A glutamate on one strand of the general secretion pathway protein GspN, from Burkholderiales, places a negative charge among leucine and tryptophan side chains. This mixed surface is the target site for a helical minibinder of 66 residues.

The target sequence, possibly one domain of the protein: MSGPLDLQLAEAEVLSLHAEGADWWLRLSTAWVRPGPQAPEGGWTHPLRLRLQQAQRLDPASSRPLPPGNGDWLGRLREARLGRPAAAAGGWRWQASLPLPGHVAGPLRLELDFAHGSVLHLHLAGLDCDWAGEAGLRPAWQC

The starting binder: MSEADRAIEYGYNAIRRYQEKHGPDADIDALDDLLREIFLFRRSGRDPEALRKLIAYVRSFIEASQ

Folding the sequences together gives this model.
Amino acid sequence: MSGPLDLQLAEAEVLSLHAEGADWWLRLSTAWVRPGPQAPEGGWTHPLRLRLQQAQRLDPASSRPLPPGNGDWLGRLREARLGRPAAAAGGWRWQASLPLPGHVAGPLRLELDFAHGSVLHLHLAGLDCDWAGEAGLRPAWQC
Amino acid sequence: MSEADRAIEYGYNAIRRYQEKHGPDADIDALDDLLREIFLFRRSGRDPEALRKLIAYVRSFIEASQ
Repeated sequence: MSGPLDLQLAEAEVLSLHAEGADWWLRLSTAWVRPGPQAPEGGWTHPLRLRLQQAQRLDPASSRPLPPGNGDWLGRLREARLGRPAAAAGGWRWQASLPLPGHVAGPLRLELDFAHGSVLHLHLAGLDCDWAGEAGLRPAWQC
Repeated sequence: MSEADRAIEYGYNAIRRYQEKHGPDADIDALDDLLREIFLFRRSGRDPEALRKLIAYVRSFIEASQ
């Protein structure tokens, strides 16, 4: 029961993404937890809520700031990655997973590639990852 | 666009319309349930029975949320 789960964002199902002041809230209906000490076989989660602190949307090509816009932020993520500052100036060290529950101190880069083709790149001051309600993994997947 | 892809989009459009209509009053559990059904269908091999079940589920969701 101790220690965080190893949450993978690729193939997660995004329910919504909403701005609330300077923070954006990303709600996932489910995401994959990789096998590990707290979940030997892994599994799909109950709903999750990610607080994206002081989110700033970026142009995927140039990394220039963009307005928040009205993107289609609903559905399956084909790919996703979280960037933390690398030792080399201006670089990012990328990871595919997050701690659940957990906090990742910024500055961060979050890149989401939706299966339907939309792409969302964000700069964050930090990220909180937590259960939206009931904690845990959904029972053995029936399909 | 395949029939399976159209059914998936039908489900996502139902979610979009529901969220637009209800805003902060949206029943998050109902939305999660519908998104779960879309997710499960996508992973099911998409046979004709699963397709009919998804379409029926989405239709029922729309009717119940009017």

That glutamate is the target's E13. Every structure here is computed, and every effect on binding is judged from those models, not measured. Each design is made from, and compared with, the best so far, called the baseline.

## Design 1: F39M/L40F

Introduce F39M/L40F and what you get is a steep decline in predicted binding. On the binder's second helix, F39 rests against target E13, T30, W44 and W141, while L40 meets W141 and C143. The variant has no reliable placement on the target. Both replacements are hydrophobic, which suggests that shape matters too, though neither can be blamed alone.

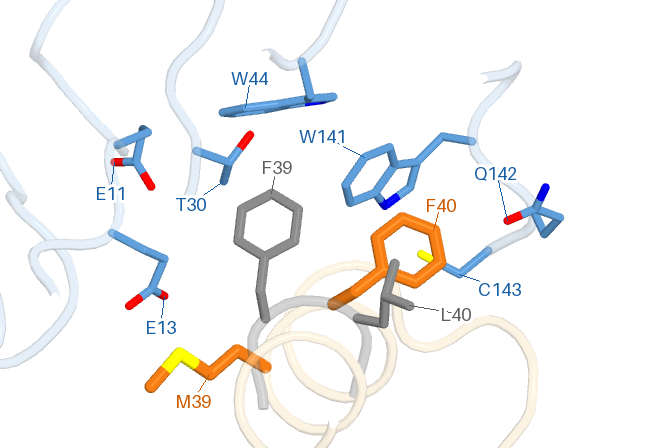
F39M/L40F is overlaid on the baseline pose near target E13, W44, W141 and C143, with old side chains gray, new ones orange and target residues blue. Throughout, dashed lines are the polar contacts of just the one model drawn; the discussion ignores those that don't recur across predictions.

## Design 2: L35V/F39I

Owing to L35V/F39I, the modelled complex weakens sharply. Binder L35, a helical turn from F39, normally lies against target E13, L15 and S29. Valine and isoleucine branch close to the backbone and reach less far than the residues they replace, perhaps explaining why no convincing complex forms.

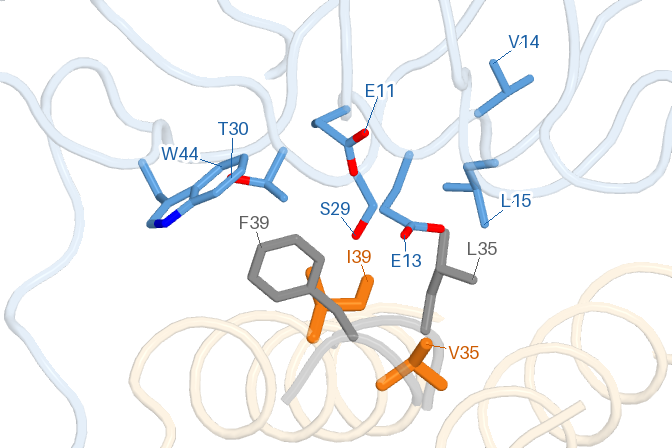
L35V/F39I is shown with target E13, L15, S29, T30 and W44.

## Design 3: A30R/A50S

Think of A30R/A50S as neutral for predicted binding. These binder positions, on the second and third helices, make no lasting contact with the target before or after, which probably explains the tolerance. The baseline stays.

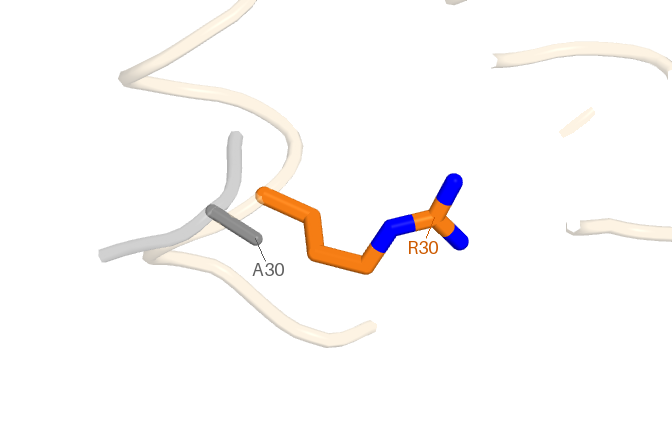
A30R is shown, with no target residue near enough to draw.

## Design 4: Y12H/R42W

With Y12H/R42W, predicted binding falls far below the baseline. Binder Y12, on the first helix, hydrogen-bonds to target E13 and leans on L74 and G75. Binder R42, on the second, forms a salt bridge with the same glutamate. Histidine is shorter than tyrosine and tryptophan is uncharged, so the uncertain docking may reflect E13 losing its partners.

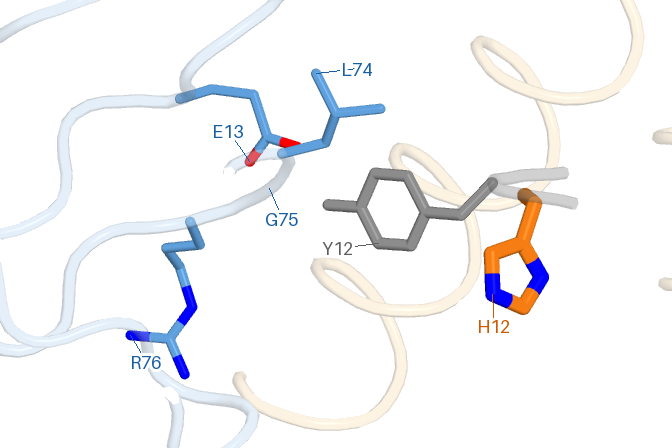
Y12H is shown with target E13, L74, G75 and R76.

## Design 5: Q19W/F39H

Q19W/F39H, applied to this binder, yields a much looser predicted complex, with no settled orientation. Q19, on the first helix, only grazes target L15 and S16. Tryptophan could crowd that edge, or the smaller, more polar histidine could serve poorly against the target tryptophans that F39 meets.

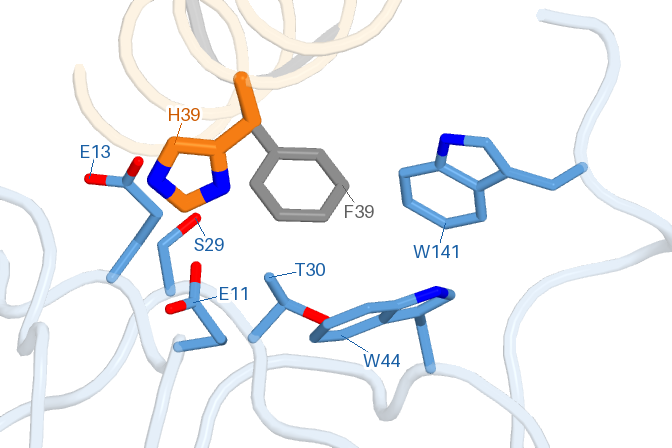
F39H is overlaid on the baseline pose near target E13, T30, W44 and W141.

## Design 6: R16D/L40Y

R16D/L40Y is worth a look, because it severely impairs predicted binding. Binder R16, on the first helix, forms a salt bridge with target D72 and touches L74. Aspartate would put like charges together, while tyrosine adds bulk beside target W141 and C143. Either might explain why the model cannot place the binder.

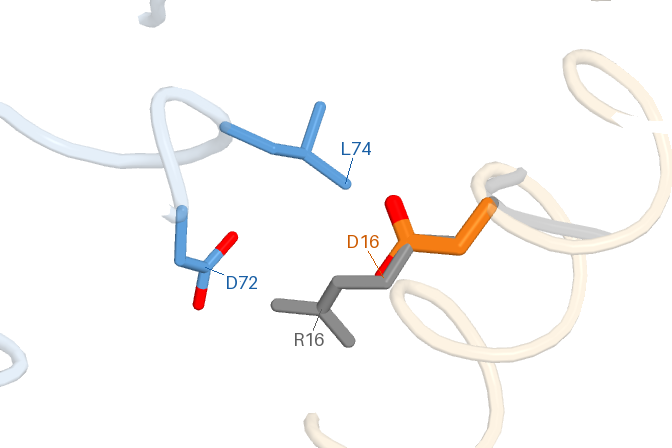
R16D is overlaid on the baseline pose near target D72 and L74.

## Design 7: L40E

Introduce L40E and what you get is a large drop in predicted binding. This change alone leaves the binder without a dependable fit. Leucine offers a nonpolar surface to target W141 and C143, where a carboxylate would presumably shed water with little compensation.

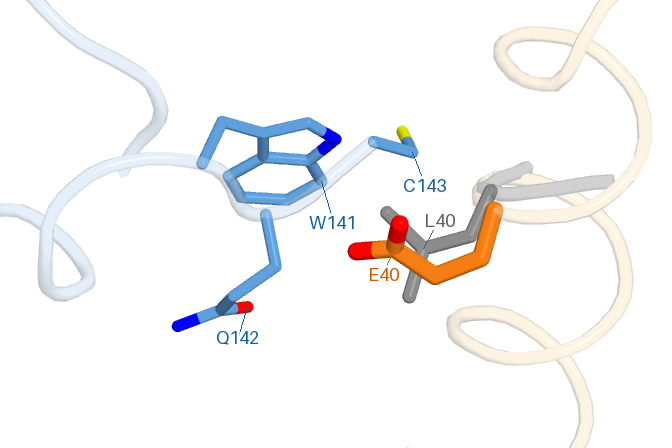
L40E is overlaid on the baseline pose near target W141, Q142 and C143.

## Design 8: F39N/L40F

Owing to F39N/L40F, the computed complex weakens greatly and loses its defined arrangement. Small, polar asparagine is unlikely to cover target T30 and W44 as F39 does. L40F also appears in design 1, but both times position 39 changes too, so its own effect is unknown.

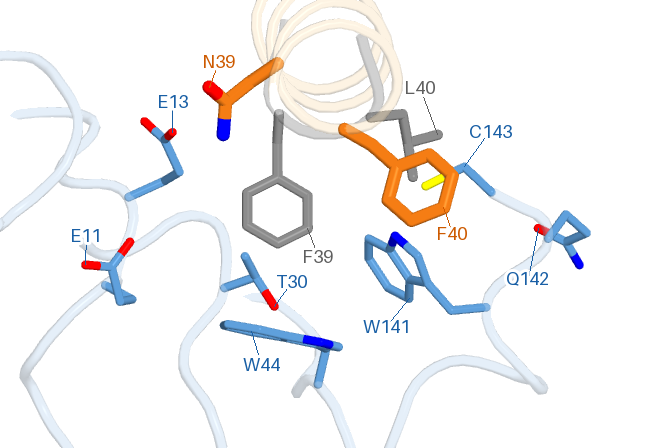
F39N/L40F is overlaid on the baseline pose near target E13, T30, W44, W141 and C143.

## Design 9: R42F

Think of R42F as a major downgrade to predicted binding. Binder R42 lies against target R76, a like charge, so a neutral ring might seem attractive. Yet it cannot keep the salt bridge to target E13, and no credible complex emerges. The attraction apparently outweighs the repulsion.

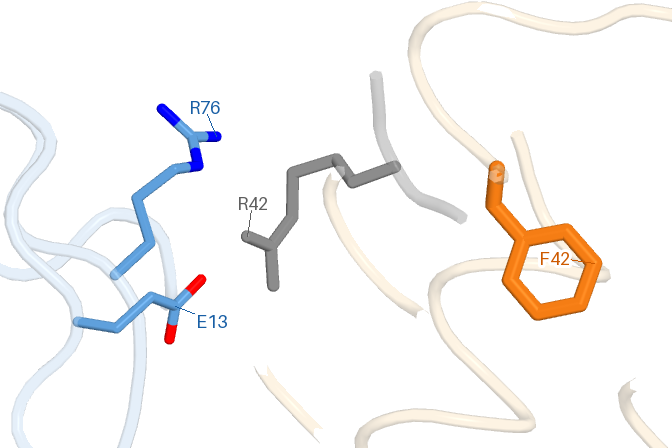
R42F is overlaid on the baseline pose near target E13 and R76.

## Design 10: I28L

With I28L, predicted binding improves over the baseline. Both isomers, on the binder's second helix, sit against target R27, but binder D32 now gains a salt bridge to that arginine. Moving the branch outward may let these charges meet, and leucine generally suits helices better. I28L joins the baseline.

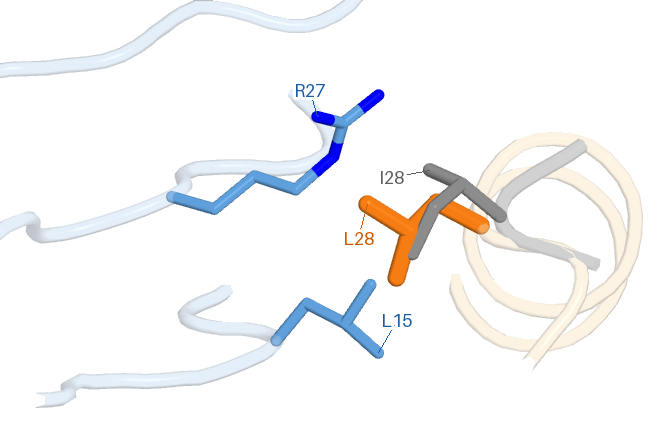
I28L is shown with target L15 and R27.

## Design 11: Q19A/F39Y

Q19A/F39Y, applied to this binder, yields far looser predicted binding and no trustworthy placement. Alanine trims a side chain that hardly reaches the target, while tyrosine adds a hydroxyl to a ring surrounded by target E13, T30, W44 and W141. The hydroxyl is the likelier problem, although this pair cannot prove it.

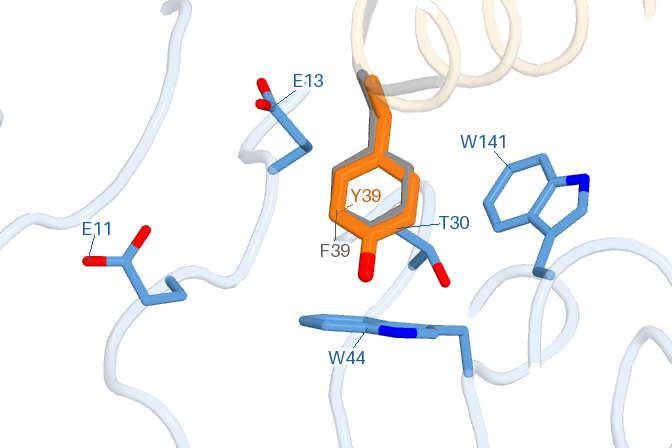
Q19A/F39Y is represented by F39Y, overlaid on the baseline pose near target E13, T30, W44 and W141.

## Design 12: Y12N/L35R

Y12N/L35R deserves a look, because it greatly impairs predicted binding. Asparagine is probably too short to reproduce Y12's hydrogen bond to target E13, and arginine brings a long, charged chain where L35 meets target L15. The model finds no consistent docking.

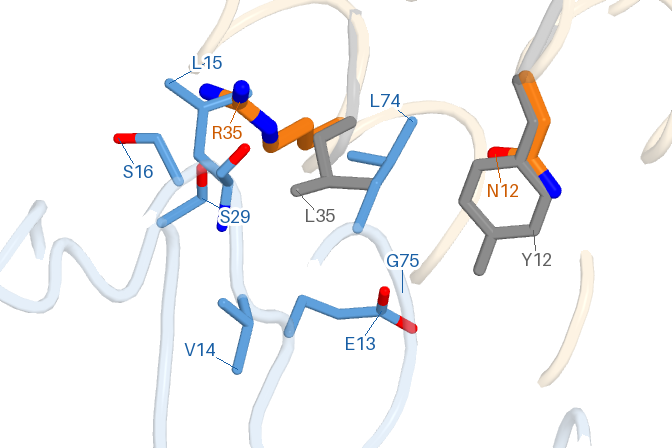
Y12N/L35R is overlaid on the baseline pose near target E13, L15, S29, L74 and G75.

## Design 13: L35T

Introduce L35T and what you get is a decline in predicted binding. Threonine still touches target E13 and S29 but no longer reaches L15. Binder D32 leaves target R27 and P47 for a salt bridge with R138, and binder R43 picks up target C143. These gains seem not to repay the losses, so the leucine stays.

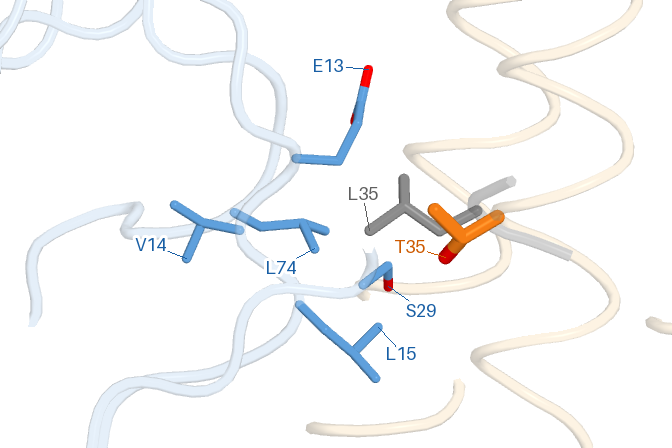
L35T is shown with target E13, L15, S29 and L74.

## Design 14: L35Y/L40H

Owing to L35Y/L40H, the modelled complex weakens drastically, leaving the binder's position unresolved. Tyrosine may be too large for L35's space among target E13, L15 and S29, and histidine too polar for L40's contact with target W141. Their effects cannot be separated.

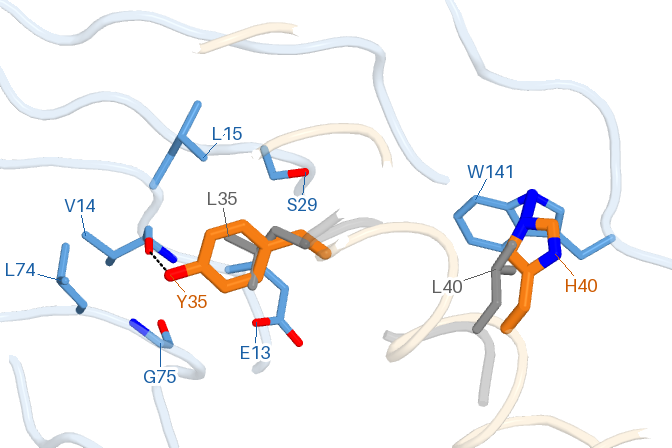
L35Y/L40H is shown with target E13, L15, S29 and W141.

## Design 15: N13D/R16Q

Think of N13D/R16Q as an upgrade to predicted binding. Binder position 13, on the first helix, has no persistent target contact as either residue. Q16 gives up the salt bridge to target D72 and merely brushes L74. The contacts do not explain the gain, but that bridge is evidently dispensable here. Both changes enter the baseline.

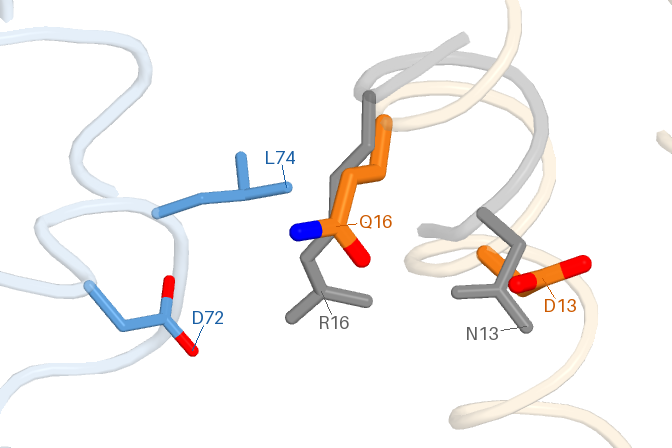
N13D/R16Q is shown with target D72 and L74.

## Design 16: Y12L/L28R

With Y12L/L28R, predicted binding deteriorates steeply and the docking becomes uncertain. In this baseline, binder Y12 hydrogen-bonds to target E13 and the backbone of R76, and lies against G75. Leucine's side chain cannot make those bonds, while arginine at binder position 28 would face the like charge of target R27. Both may contribute.

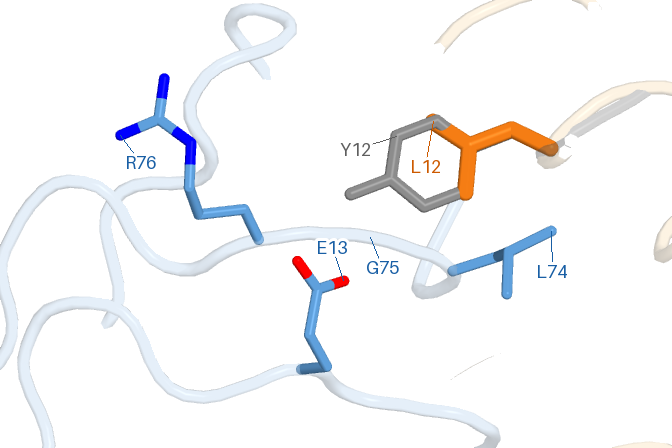
Y12L is overlaid on the baseline pose near target E13, L74, G75 and R76.

## Design 17: Y12R

Y12R, applied to this binder, yields a much looser predicted complex with no clear geometry. Arginine could in principle pair with target E13, but it lacks the ring that covers G75 and brings positive charge near R76. The site seems to need tyrosine's shape as well as its hydrogen bonding.

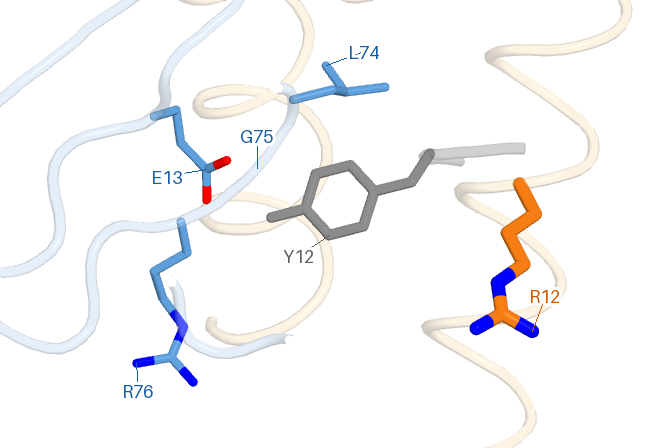
Y12R is overlaid on the baseline pose near target E13, L74, G75 and R76.

## What this target wants

The best design overall is design 15, carrying N13D/R16Q/I28L. Its predicted binding is far better than that of the start, and its interface is modelled with confidence.

Its sequence: MSEADRAIEYGYDAIQRYQEKHGPDADLDALDDLLREIFLFRRSGRDPEALRKLIAYVRSFIEASQ

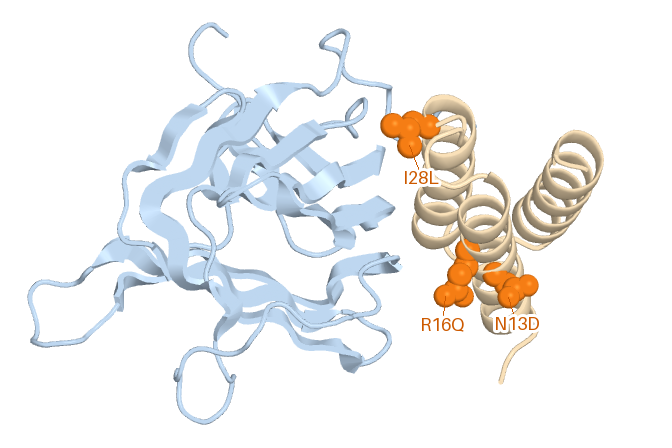
The whole final complex shows the target in pale blue and the binder in pale orange, with side chains that differ from the start as orange spheres.

The predictions favor surrounding target E13 with a tyrosine at binder position 12 to hydrogen-bond to it and an arginine at 42 to pair with its charge. In the final model, R42 also forms a salt bridge with target E11.

They favor nonpolar side chains of particular shapes along the second helix: L35 against target L15 and L74, F39 against T30 and W44, and L40 against W44 and C143. F39 is only ever changed alongside another residue, so its case is less direct. Beside target R27, they favor leucine at binder position 28, with D32 supplying the opposite charge.

Binder positions 30 and 50 appear tolerant, and 16 needs no positive charge when paired with D13. The models argue against a carboxylate at 40, a small polar residue at 35, arginine in place of Y12, and an aromatic ring in place of R42.